Q: The target is a GYD domain-containing protein: MAQYLWQSSLTSAAWKGIMSGDQSAISGELGSTAENFGGSVLHSWVAFGENDFIALVEMPSNENMAAFVLAMTVNGFYSQGKTTVLLSTDESGGALDQAAAYHNLG

The starting minibinder is: SERERIERELRWLLPGLSALLNLLEEALEEGDVKKARNIARVAKEAVRYIRDLLEEHPDVDPDIVETYERLERRLERIEEEVEEAEEEEHHH

A: All structures and binding effects here are computed, not measured.

Q: What does L17F/E45K do to the binder?

A: Leu17, in helix 1, grazes target Leu70, and Glu45, in helix 2, grazes target Val74. The pair is predicted to be beneficial and becomes the template, the design that mutations are made on and compared with. Phe17 and Lys45 now rest firmly against those same partners. Better hydrophobic coverage may explain the gain, but neither mutation can be credited alone.

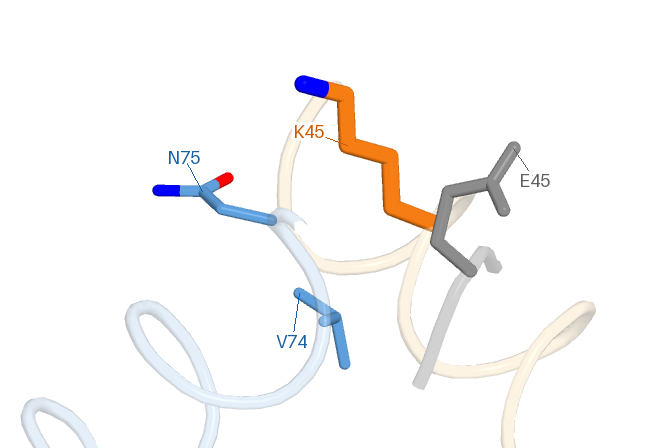
E45K is shown near target Val74 and Asn75, with the old side chain gray, the new one orange and target residues blue. Dashes in these pictures mark polar contacts in a single prediction; a bond that most other predictions lack is treated as absent in the text.

Q: What about L13K, in helix 1?

A: Leu13 lies against target Leu70 and Thr73. The variant ranks far lower and is dropped. It has no reliable placement on the target, perhaps because lysine brings a charge to a largely nonpolar patch.

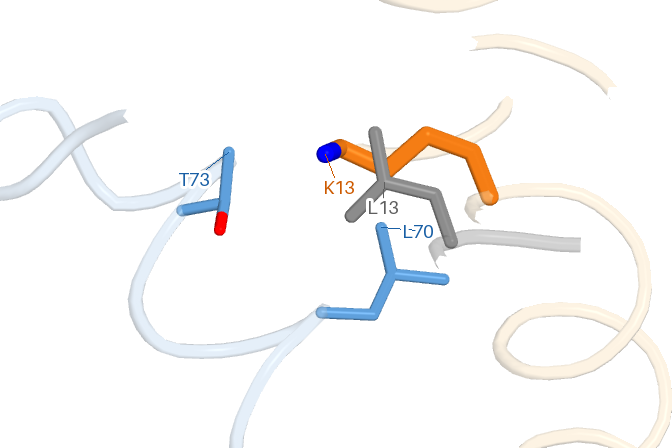
L13K is shown with target Leu70 and Thr73.

Q: And L13F, replacing that same contact with target Leu70 and Thr73?

A: This is predicted to be neutral, so Leu13 stays. Phe13 keeps both partners, while the binder shifts and its Trp12 meets target Ala66. The interface seems able to adjust to a ring here.

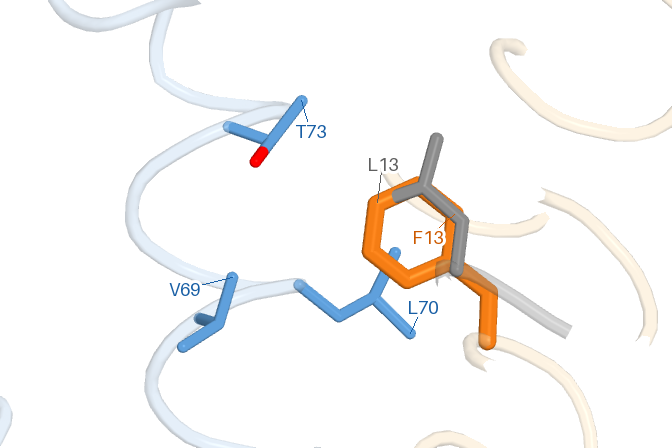
L13F is shown with target Val69, Leu70 and Thr73.

Q: How does G16Q fare?

A: Gly16, in helix 1, only skims target Ala66, Ala67 and Leu70. The variant ranks higher and becomes the template. Gln16 settles against target Ala66 and Val69, probably filling space that glycine leaves empty. Elsewhere, binder Trp12 and Asn22 pack against target Gly81 and Glu63 respectively, and binder Lys45 hydrogen-bonds to target Asn75.

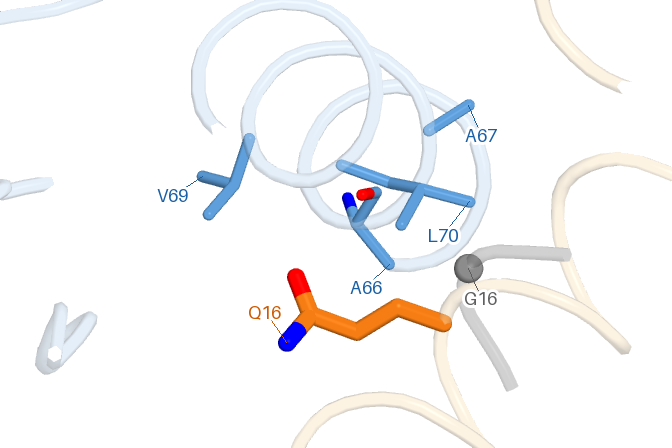
G16Q is shown with target Ala66, Ala67, Val69 and Leu70.

Q: Lys45 now touches target Val74 and bonds to Asn75. What happens with K45L?

A: It is predicted to be strongly deleterious, so lysine stays. Leu45 still meets target Val74, and binder Tyr49 gains contact with target Thr73, but leucine cannot form the hydrogen bond. The position may prefer a long side chain with a polar tip.

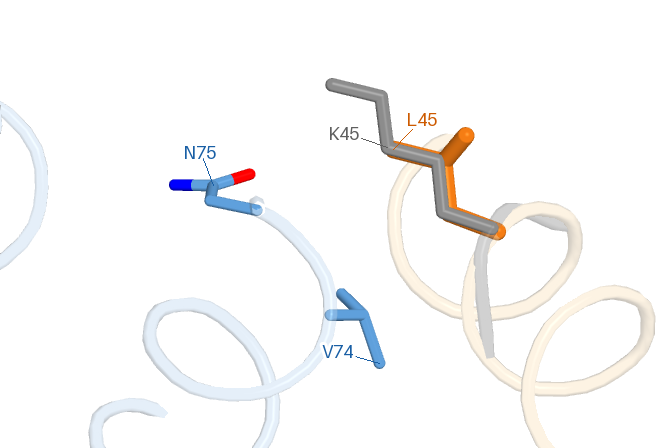
K45L is shown with target Val74 and Asn75.

Q: What does L13F do on the current template?

A: Here Leu13 only brushes target Leu70 and Thr73. The variant ranks far lower, with no dependable binding mode, and is discarded. The same mutation is neutral alongside Gly16, so Gln16 may leave the binder less freedom to shift around a ring.

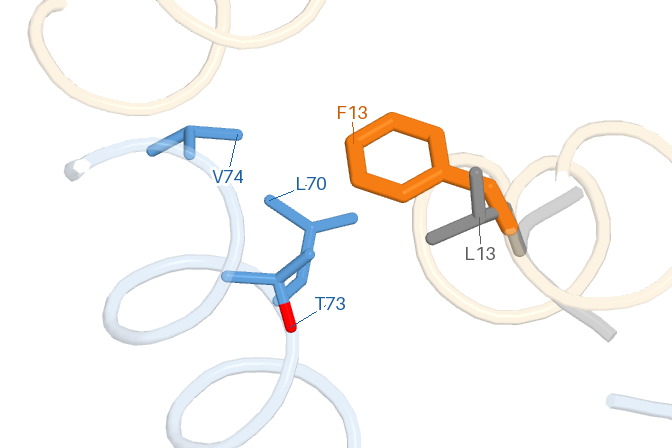
L13F is shown with target Leu70, Thr73 and Val74.

Q: What about L23H/K45R?

A: Leu23, in helix 1, sits against target Phe37 and Asn64, while Lys45 engages target Val74 and Asn75. Together the mutations are predicted to be strongly deleterious, and the template stands. The modelled complex is too uncertain to read. Histidine may be too polar or arginine too bulky, but their effects cannot be separated.

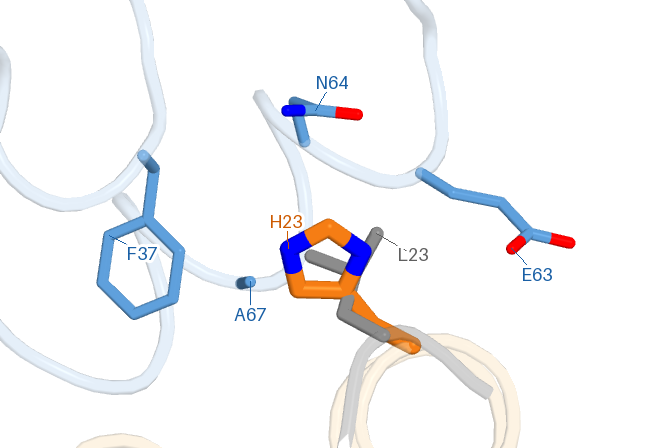
L23H is shown with target Phe37, Glu63, Asn64 and Ala67.

Q: And Y49F, in helix 2?

A: Tyr49 leans on target Val74. The ranking is about the same, so tyrosine remains. Phe49 keeps that contact, suggesting that the hydroxyl is dispensable. Binder Glu9 gains a hydrogen bond to the backbone of target Gln80, and binder Trp12 and Leu13 reach target Thr73. These gains may offset binder Lys45 losing both its contacts.

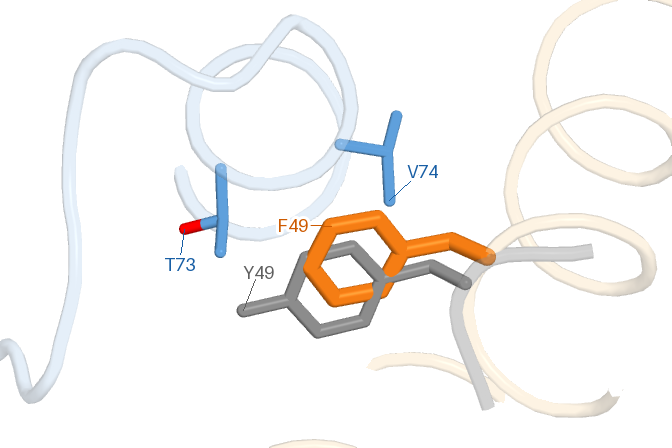
Y49F is shown with target Thr73 and Val74.

Q: How does Q16N/A19D compare?

A: Gln16 contacts target Ala66 and Val69, and Ala19, a turn along helix 1, contacts target Glu63. The variant ranks far lower and is set aside. No trustworthy pose emerges. Asparagine may be too short, and aspartate may repel the target's glutamate; either or both could be responsible.

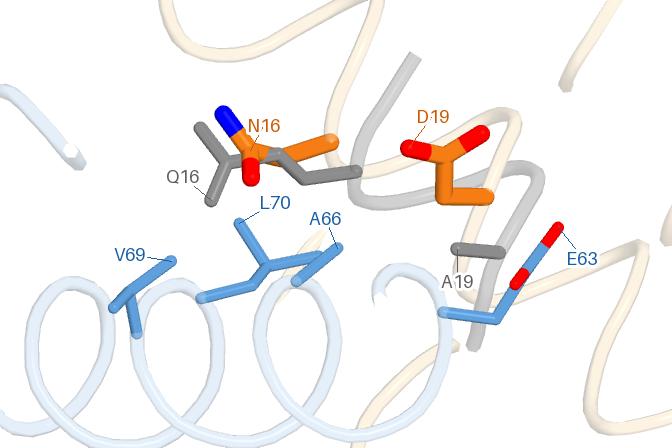
Q16N/A19D is shown with target Glu63, Ala66, Val69 and Leu70.

Q: What does Y49E do, given that the tyrosine rests on target Val74?

A: The prediction is strongly deleterious, leaving the template unchanged. The binder cannot be placed with confidence. Since phenylalanine is tolerated, the likely problem is trading an aromatic ring for a charge beside the target's valine.

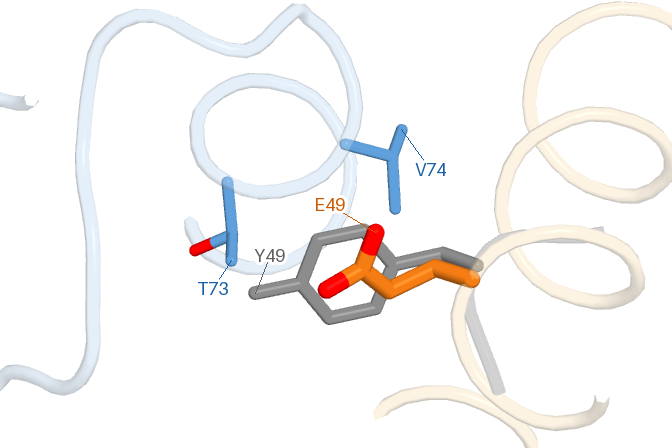
Y49E is shown with target Thr73 and Val74.

Q: What about L23T?

A: Leu23 spans target Phe37 and Asn64. This variant ranks lower and is not kept. Thr23 retains only the Asn64 contact, although binder Ile39 now meets target Phe37. Threonine is probably too small to cover that ring as leucine does.

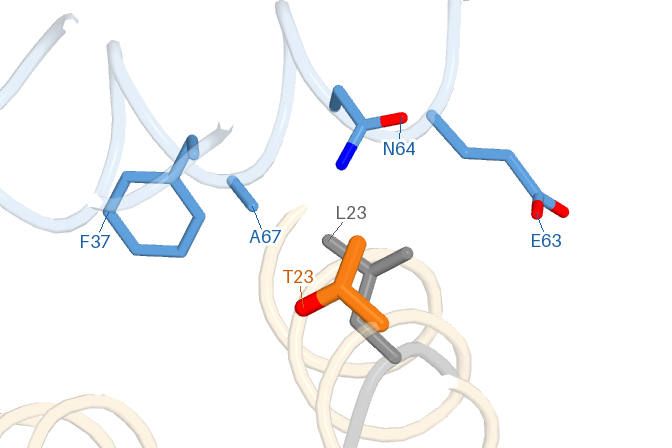
L23T is shown with target Phe37, Glu63, Asn64 and Ala67.

Q: And L23K, at the same contact with target Phe37 and Asn64?

A: It ranks far lower, so Leu23 stays. There is no convincing bound structure. Lysine has the length that threonine lacks, which suggests that this spot needs hydrophobic character as well as reach.

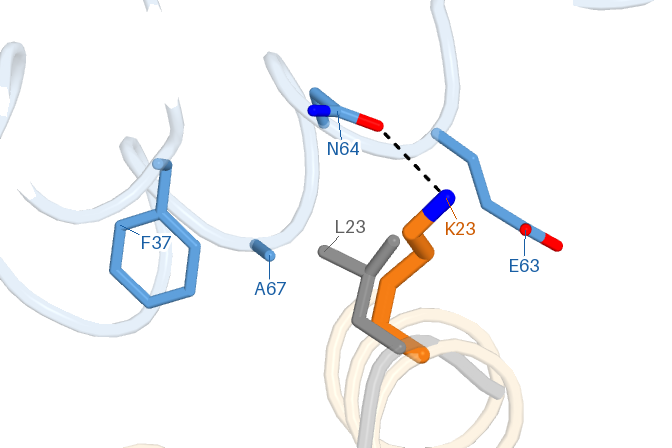
L23K is shown with target Phe37, Glu63, Asn64 and Ala67.

Q: What happens with W12Q?

A: Trp12, in helix 1, lies on target Val69 and Gly81. The mutation is predicted to be strongly beneficial and joins the template. Gln12 nestles against target Gln80 and hydrogen-bonds to the backbone of target Gly81. Target Gln80 also gains packing from binder Leu13 and a hydrogen bond with binder Gln16, while binder Tyr49 reaches target Thr73. A slim amide probably suits this loop's polar groups better than a bulky indole.

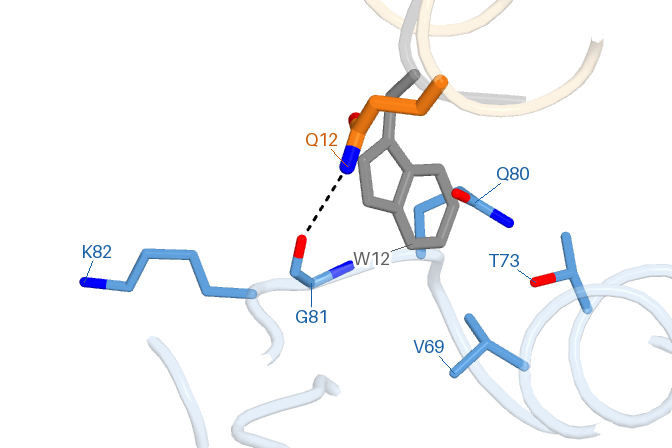
W12Q is shown with target Val69, Thr73, Gln80, Gly81 and Lys82.

Q: How about F17S/Y49L?

A: Phe17 covers target Leu70, and Tyr49 covers target Thr73 and Val74. The variant ranks far lower, so both rings stay. Ser17 hardly reaches its partner, and Leu49 makes no consistent contact with the target. Lost packing is the likely cause, though each mutation's share is unknown.

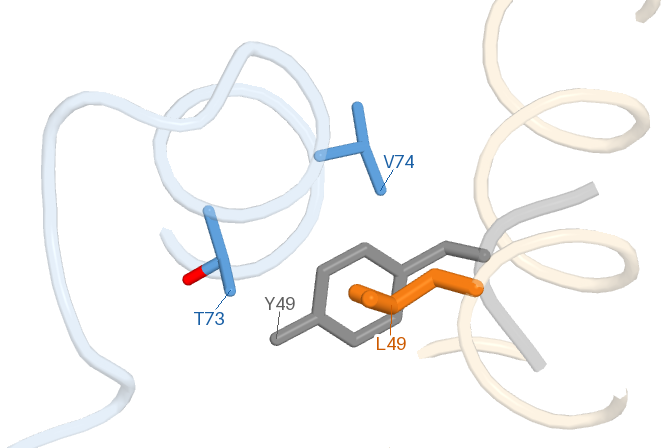
Y49L is shown with target Thr73 and Val74.

Q: What does Q12R/A46R do?

A: Gln12 engages target Gln80 and Gly81, and Ala46, in helix 2, sits against target Leu70. The pair is predicted to be strongly deleterious and is not adopted. With no reliable pose, the cause is uncertain. Arg46 may crowd a tight nonpolar contact, and Arg12 may disturb the fit to the loop.

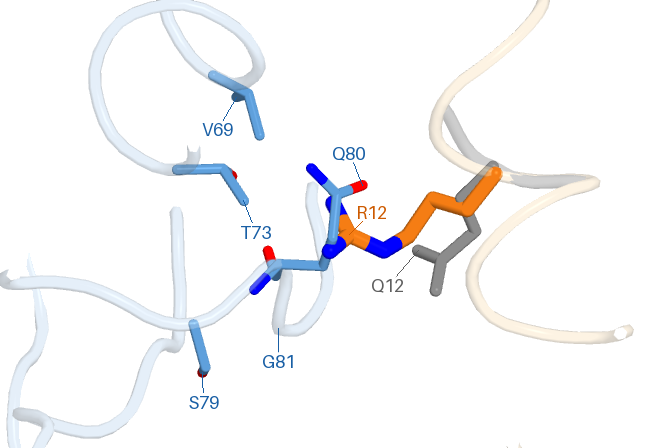
Q12R is shown with target Val69, Thr73, Ser79, Gln80 and Gly81, with the variant laid onto the template's pose.

Q: And Q16G?

A: Gln16 touches target Ala66, Val69 and Leu70 and hydrogen-bonds to target Gln80. Restoring glycine ranks far lower, so glutamine stays. Gly16 makes only glancing contact with target Ala66, Ala67 and Leu70. Binder Gln12 loses both loop contacts, and binder Leu13 moves from target Gln80 to Leu70. Gln16 therefore seems to help hold its neighbours against the loop.

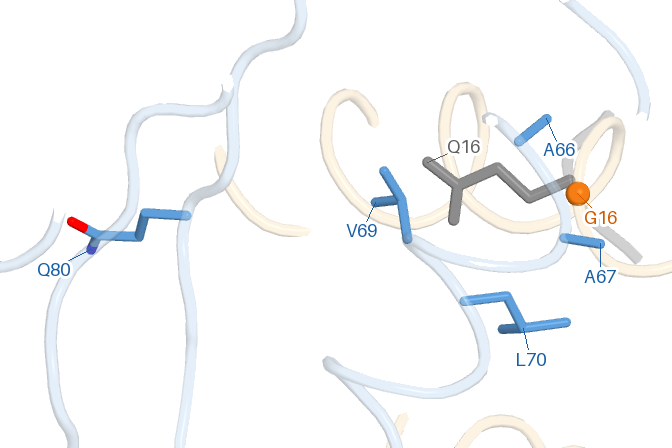
Q16G is shown with target Ala66, Ala67, Val69, Leu70 and Gln80.

Q: Which design is best overall?

A: The one carrying W12Q/G16Q/L17F/E45K ranks far higher than the start, and its interface is predicted with confidence. Its sequence is: SERERIERELRQLLPQFSALLNLLEEALEEGDVKKARNIARVAKKAVRYIRDLLEEHPDVDPDIVETYERLERRLERIEEEVEEAEEEEHHH

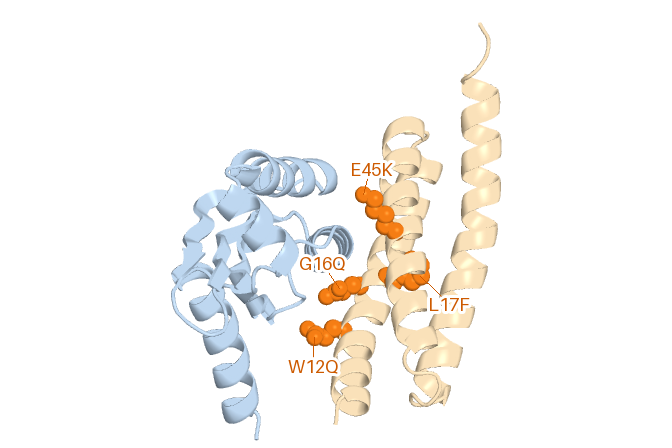
The final complex is shown with the target pale blue, the binder pale orange and side chains that differ from the start as orange spheres.

Q: What does this target want from a binder?

A: The predictions favor a hydrophobic centre with polar edges. Binder Phe17, Leu20 and the small Ala46 surround target Leu70, binder Leu20 and Leu23 cover target Phe37, and binder Val42 meets target Ala71. Near target Val74, they favor an aromatic ring at binder position 49 and lysine over leucine at 45. At one edge, glutamines at binder positions 12 and 16 hydrogen-bond to the target's Gln80–Gly81 loop. At the other, binder Asn22 bonds to target Glu63.

They disfavor lysine at binder positions 13 and 23, threonine at 23, glutamate at 49, glycine at 16, and phenylalanine at 13 once Gln16 is present. Aspartate at 19 and arginine at 46 also look risky, though that evidence comes only from paired mutations.